# Fitting a minibinder to a RelE/ParE family toxin

A lone tyrosine, offering both an aromatic face and a hydrogen-bonding hydroxyl, is the most distinctive residue of this site. It lies among acidic and hydrophobic side chains on a mostly helical surface of the target, a RelE/ParE family toxin from a Rhizobium toxin-antitoxin system.

Target sequence: MKFVFLPEAEDDIERLYGFLIGQANPLAAQKAMLAIDEGIQMLLENPHIGIRMEDRPHYRQLFVPFGRSAYVLRYRLDEETDRLVVVRVWHGRENRI

Starting minibinder, 63 residues: SRSFRILKQAMADVLMEELGMSKEEAERKTEESIKGAKDEEEARKKLRKAKREVEKYVEELNQ

Modelled complex:
């Protein structure tokens, strides 16, 4: 199985990284990006472990623990192309839509 | 991709922080770890493997 970040998820990654760098916390920034990548690896190995979204058919969310909160990976499975499609990435304190 | 460039920066920072490498050496080592990857997904797998090897090495040093 391969994965892809949609453009909006790429924007999310840059926003999350930039936020931590802007707080002068580069150690947290590096750990956050590595944690998100580990979450992607978990999904590639076990794509159904995310929580199904009630109001969005075919979408799931994986919560990746980070400090006292989590990063949230919103994704869907494209079984016809055998791809994990990451559509959004949020920090657990963000307003998710 | 932008997220992959950020991930490489994160890996280089781990090498600097955990192993005391200079920025230049850490960046070179990061590029060496992904050498030969045919695409970005293979390069990510190589980075994950390299990160685990560094973590194991650091853990062994603390014993």
């Amino acid at each position: 199985m391969k994965f892809v970040f949609l453009p909006e998820a790429e924007d999310d990654i840059e926003r999350l990284y930039g936020f931590l760098i802007g707080q002068a916390n580069p150690l947290a920034a590096q750990k956050a990006m590595l944690a998100i990548d580990e979450g992607i690896q978990m999904l590639l190995e076990n794509p159904h472990i995310g929580i199904r979204m009630e109001d969005r058919p075919h979408y799931r969310q994986l919560f990746v623990p980070f400090g006292r909160s989590a990063y949230v990976l919103r994704y869907r499975l494209d079984e016809e192309t055998d791809r994990l499609v990451v559509v959004r990435v949020w920090h657990g304190r963000e307003n998710r839509i | 991709s932008r997220s992959f460039r950020i991930l490489k920066q994160a890996m280089a920072d781990v090498l600097m922080e955990e192993l005391g490498m200079s920025k230049e050496e850490a960046e070179r080592k990061t590029e060496e770890s992904i050498k030969g990857a045919k695409d970005e997904e293979e390069a990510r797998k190589k980075l994950r493997k390299a990160k685990r090897e560094v973590e194991k090495y650091v853990e062994e040093l603390n014993q």

All structures and binding effects described here are computed, and none is measured in a laboratory. Each round makes one mutation in the baseline, the best binder so far, and only improvements are carried forward.

## Round 1: L7M

Leu7, in the binder's first helix, becomes methionine. Its original contacts are uncertain, because the starting design cannot be placed reliably on the target.

With L7M, the binder is predicted to hold the target far more tightly, and the variant becomes the baseline. Met7 rests against target Asp37 in a now well-defined complex. Its flexible, unbranched chain may fit where the forked leucine does not.

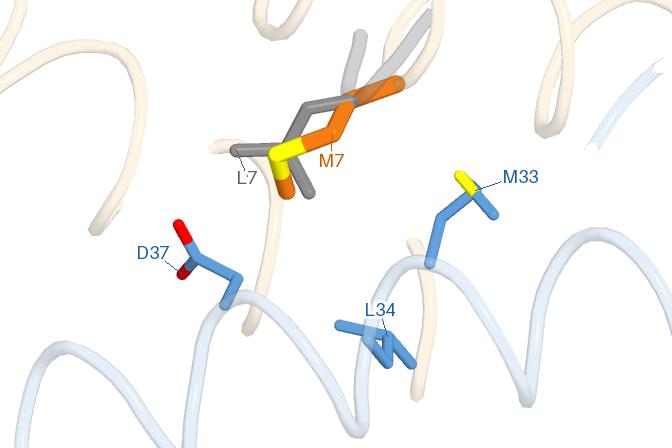
L7M, with the old side chain in gray, the new one in orange, and target Met33, Leu34 and Asp37 in blue. Dashes in these pictures mark polar contacts in a single prediction; the text follows the consensus of the predictions, so the two can differ.

## Round 2: S3L

Binder Ser3, which lies against Phe5 on a target strand, becomes leucine.

If the binder acquires S3L, the complex is expected to be far less stable. No dependable binding mode emerges. Leucine would seem a natural partner for phenylalanine, but there may be too little room for it.

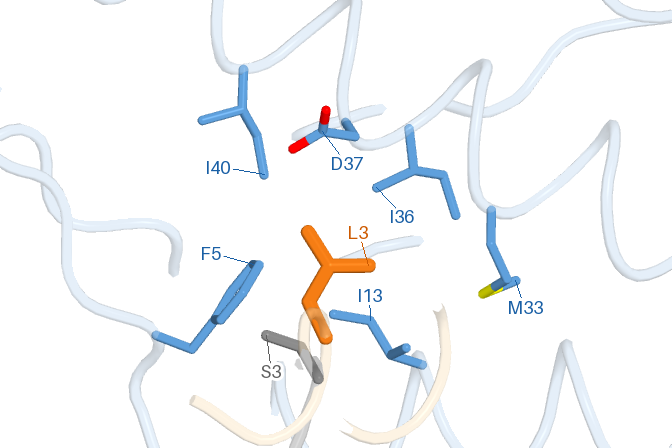
S3L near target Phe5, Ile13, Met33 and Asp37.

## Round 3: A10I

Isoleucine replaces Ala10, a first-helix residue that contacts target Tyr17 and Gln30 and hydrogen-bonds to the tyrosine through its backbone.

Assessed for binding, the A10I variant is computed to be much weaker than the baseline. Its position on the target becomes uncertain. A backbone hydrogen bond requires close approach, which a bulky, beta-branched side chain probably prevents.

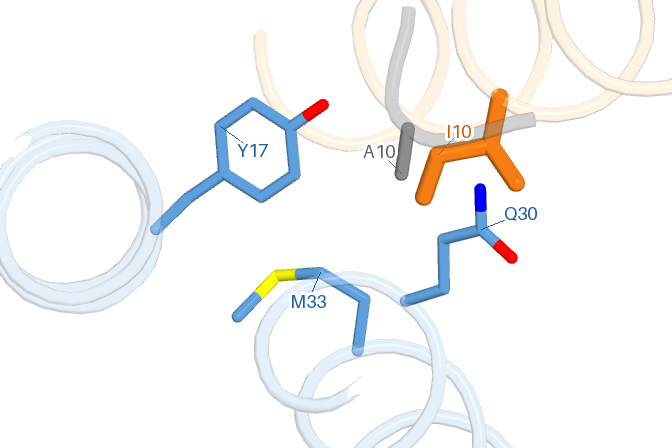
A10I with target Tyr17, Gln30 and Met33.

## Round 4: E18Y

Glu18, late in the binder's first helix, only grazes target Pro26. It becomes tyrosine.

As for E18Y, predicted binding is about the same, and the baseline stands. The ring lies against target Pro26 and Leu27, but contact at this edge of the site apparently adds little.

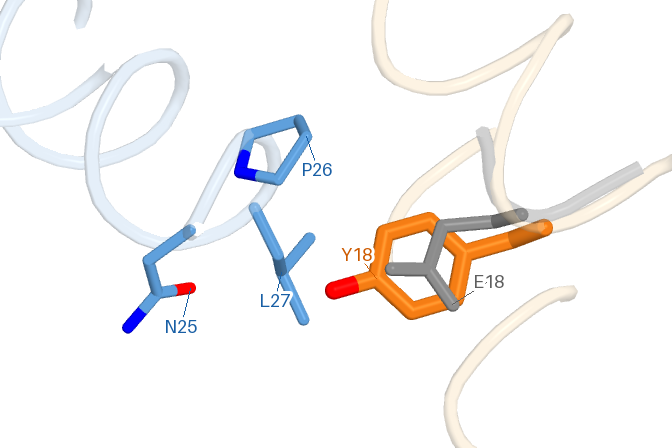
E18Y beside target Asn25, Pro26 and Leu27.

## Round 5: E59L

Leucine replaces Glu59, which forms a salt bridge from the binder's third helix to target Lys31.

Assuming the binder takes on E59L, the modelled complex is less stable. Leu59 merely brushes target Leu27, probably a poor exchange for a pair of complementary charges.

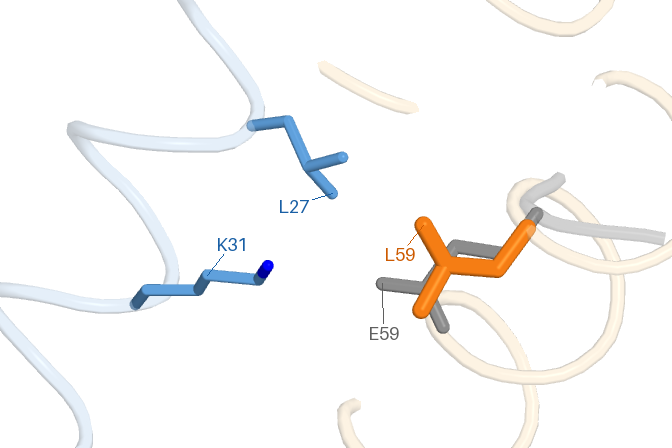
E59L with target Leu27 and Lys31.

## Round 6: K51R

Binder Lys51, in the third helix, becomes arginine. The lysine leans on target Gln30 and Leu34, and its backbone hydrogen-bonds to Gln30.

When its binding is computed, the K51R variant holds less strongly than the baseline. Arg51 keeps those contacts and adds a salt bridge to target Asp37. However, binder Arg44 loses its own bridge to Asp37, binder Met7 shifts from Asp37 to target Met33, and binder Glu55 loses a hydrogen bond to Gln30. The new charge pair seems to displace existing partners.

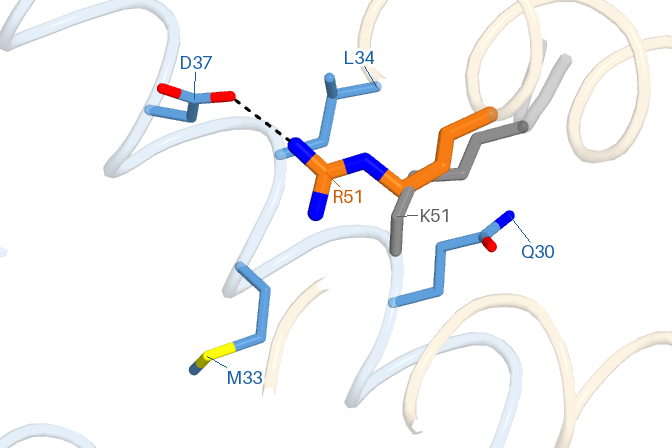
K51R among target Gln30, Met33, Leu34 and Asp37.

## Round 7: M11A

Met11, in the binder's first helix, makes glancing contact with target Gln30. It is shortened to alanine.

With M11A, the binder is predicted to attach more loosely. Ala11 still skims Gln30, so the contacts do not explain the loss.

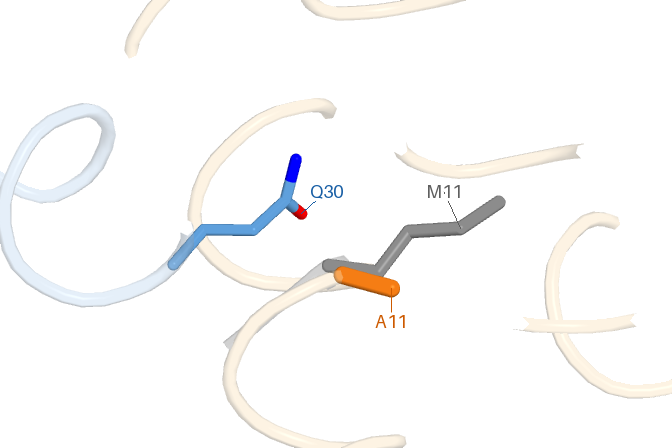
M11A beside target Gln30.

## Round 8: R48D

Aspartate replaces Arg48, which reaches from the binder's third helix to target Leu34 and Gln41 and forms a salt bridge with Asp37.

Should the binder acquire R48D, the complex is expected to be much less stable. The variant has no reliable placement. The shorter side chain probably forfeits the packing while bringing a repulsive charge near target Asp37 and Glu38.

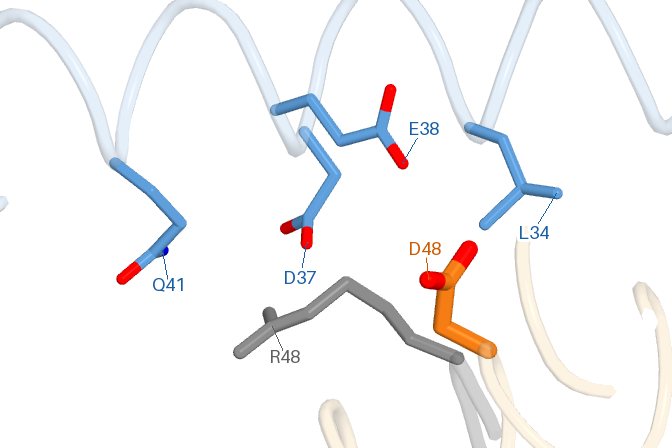
R48D, overlaid on the baseline's pose, with target Leu34, Asp37, Glu38 and Gln41.

## Round 9: R52A

One helical turn along, binder Arg52 forms a salt bridge with target Glu38. It becomes alanine.

Judged on predicted binding, the R52A variant is weaker than the baseline. Ala52 makes no lasting contact with the target, presumably because a methyl group can neither reach Glu38 nor bond with it.

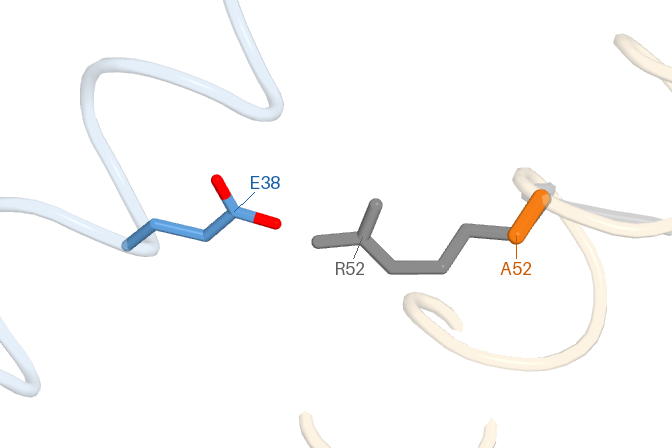
R52A with target Glu38.

## Round 10: I6K

Lysine replaces Ile6, a first-helix residue nestled among target Ile13, Glu14, Tyr17 and Met33.

In the case of I6K, modelled binding is far looser. No trustworthy arrangement of the complex remains. Despite the nearby glutamate, this patch is largely nonpolar, and burying a charge in it is likely to be costly.

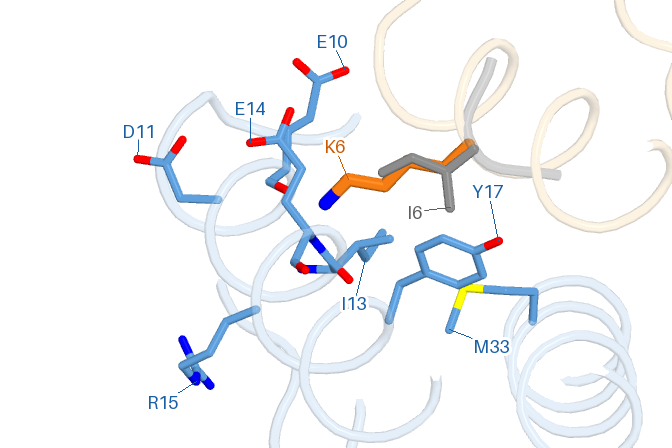
I6K, overlaid on the baseline's pose, with target Ile13, Glu14, Tyr17 and Met33.

## Round 11: R44S

Arg44, in the binder's third helix, lies against target Phe3 and forms a salt bridge with Asp37. It becomes serine.

If the binder carries R44S, the predicted complex is far less stable. Its geometry becomes uncertain. Serine, short and neutral, probably replaces neither the charge pairing nor the contact with the aromatic ring.

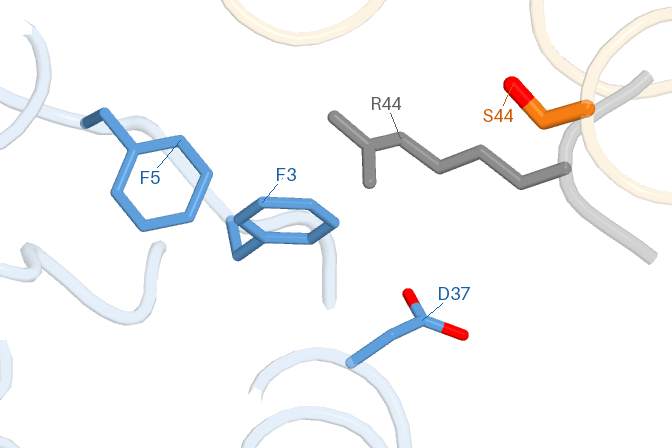
R44S near target Phe3, Phe5 and Asp37.

## Round 12: R52H

Binder Arg52, the salt-bridge partner of target Glu38, becomes histidine.

Assessed against the target, the R52H variant is predicted to bind more strongly than the baseline, and it takes over that role. His52 hydrogen-bonds to Glu38 and also settles against target Leu34. Together with the alanine result, this suggests that a polar link to Glu38 is useful but need not be a salt bridge, especially when a ring adds packing.

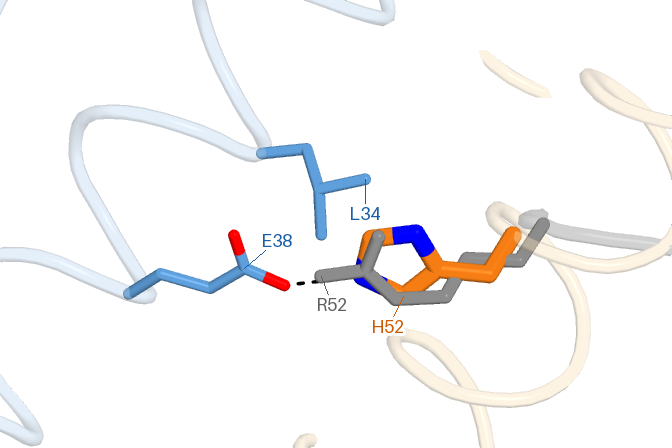
R52H with target Leu34 and Glu38.

## Round 13: E17V

Valine replaces Glu17, which touches target Pro26 from the binder's first helix.

Regarding E17V, computed binding roughly matches the baseline, so the mutation is not kept. Val17 also touches Pro26, a contact that seems indifferent to charge.

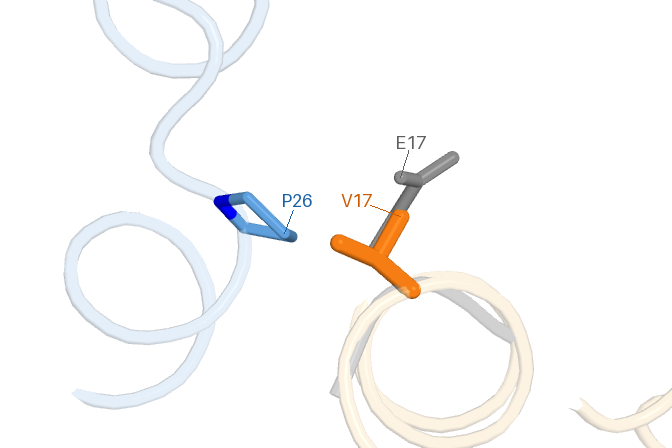
E17V beside target Pro26.

## Round 14: S3L

Binder Ser3 again becomes leucine, now in the baseline containing His52, where the serine contacts target Phe5 and Ile13.

Assuming this binder acquires S3L, the complex is expected to be less stable. Leu3 keeps both partners and adds target Met33 and Asp37, while binder Glu18 gains target Leu27. Yet binder Arg2 loses its hydrogen bond to the backbone of target Pro7, binder Gln9 leaves target Tyr17, and binder Glu41 loses a salt bridge to target Lys2. As in round 2, the extra bulk may push the binder out of position.

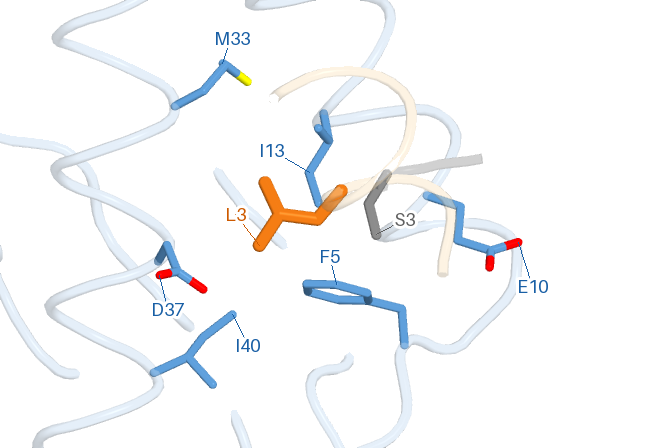
S3L among target Phe5, Ile13, Met33 and Asp37.

## Round 15: K51M

Methionine replaces binder Lys51, which lies along target Gln30 and Leu34 and hydrogen-bonds to Gln30 through its backbone.

When its binding is modelled, the K51M variant holds far more strongly and becomes the baseline. Met51 preserves the same contacts. Elsewhere, binder Arg2 gains a backbone hydrogen bond to target Glu10 and packing against Asp11, while the bridge from binder Glu41 to target Lys2 is lost. Methionine plausibly supplies lysine's slender shape without the cost of partly burying a charge.

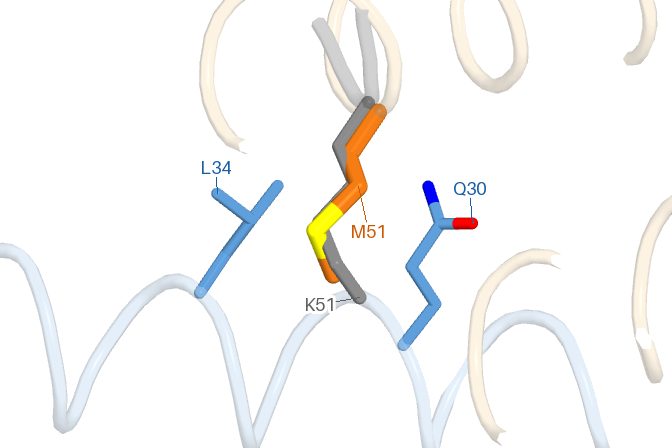
K51M with target Gln30 and Leu34.

## Round 16: D13L

Asp13, in the binder's first helix, hydrogen-bonds to target Tyr17 and touches Ile21. It becomes leucine.

With D13L, predicted binding is essentially unchanged, and the baseline stays. Leu13 meets target Ile21 and Pro26 but lacks the hydrogen bond. Binder Arg2 and Gln9 also lose packing against target Asp11 and Tyr17, respectively. The gains and losses appear to cancel.

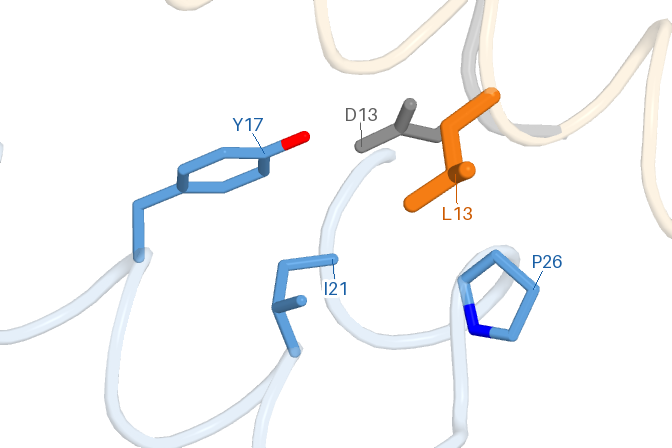
D13L near target Tyr17, Ile21 and Pro26.

## Round 17: R2Y

Tyrosine replaces Arg2 at the start of the binder's first helix. The arginine forms salt bridges with target Glu10, Asp11 and Glu14 and rests against Glu10 and Asp11. It also hydrogen-bonds to the backbone of target Pro7 and, through its own backbone, to Glu10.

Should the binder take on R2Y, the computed complex is less stable. Tyr2 contacts Glu10 and Glu14 and hydrogen-bonds to the latter, but a neutral ring probably complements this acidic cluster less well than a positive charge.

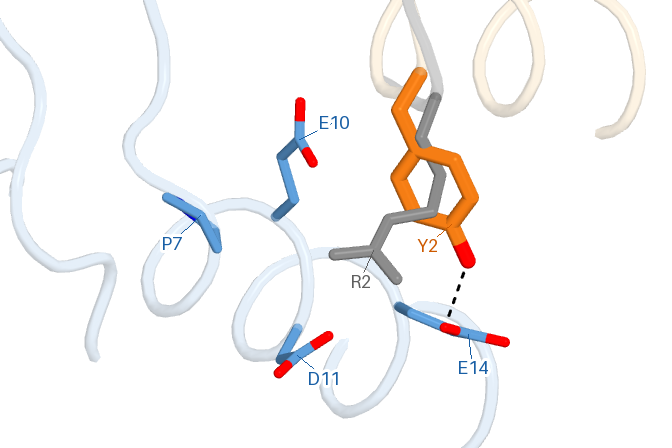
R2Y with target Pro7, Glu10, Asp11 and Glu14.

## The final design

The best design, from round 15, carries L7M, K51M and R52H. It has a confidently modelled interface and is predicted to bind far better than the start.

Final sequence: SRSFRIMKQAMADVLMEELGMSKEEAERKTEESIKGAKDEEEARKKLRKAMHEVEKYVEELNQ

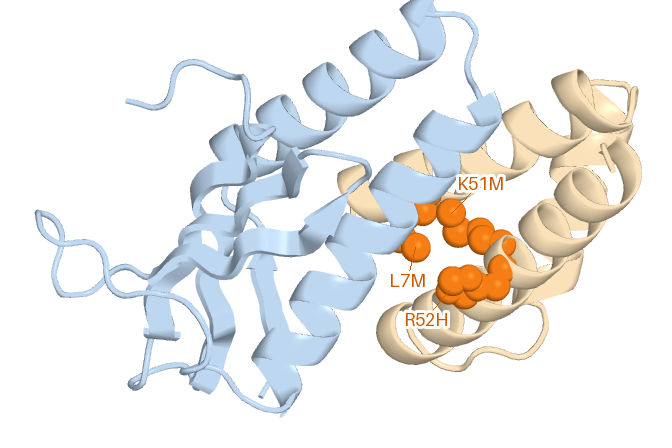
The final complex, with the target in pale blue, the binder in pale orange and the side chains that differ from the start as orange spheres.

## What this target wants from a binder

On the binder's first helix, the predictions favor arginine at position 2 for the target's acidic cluster, hydrophobic isoleucine at 6 beside target Tyr17, and flexible methionine at 7. They prefer small residues at 3 and 10, and methionine over alanine at 11. Positions 13, 17 and 18 tolerate the substitutions tried.

On the third helix, they favor arginines at 44 and 48 for target Asp37, uncharged methionine at 51 against Gln30 and Leu34, histidine at 52 for Leu34 and Glu38, and glutamate at 59 for Lys31.

They disfavor bulk where the helices approach closely, charge in the nonpolar patch, and the loss of well-placed charge pairs without compensation. Added contacts alone do not ensure tighter predicted binding, particularly when they displace those that other binder residues already make.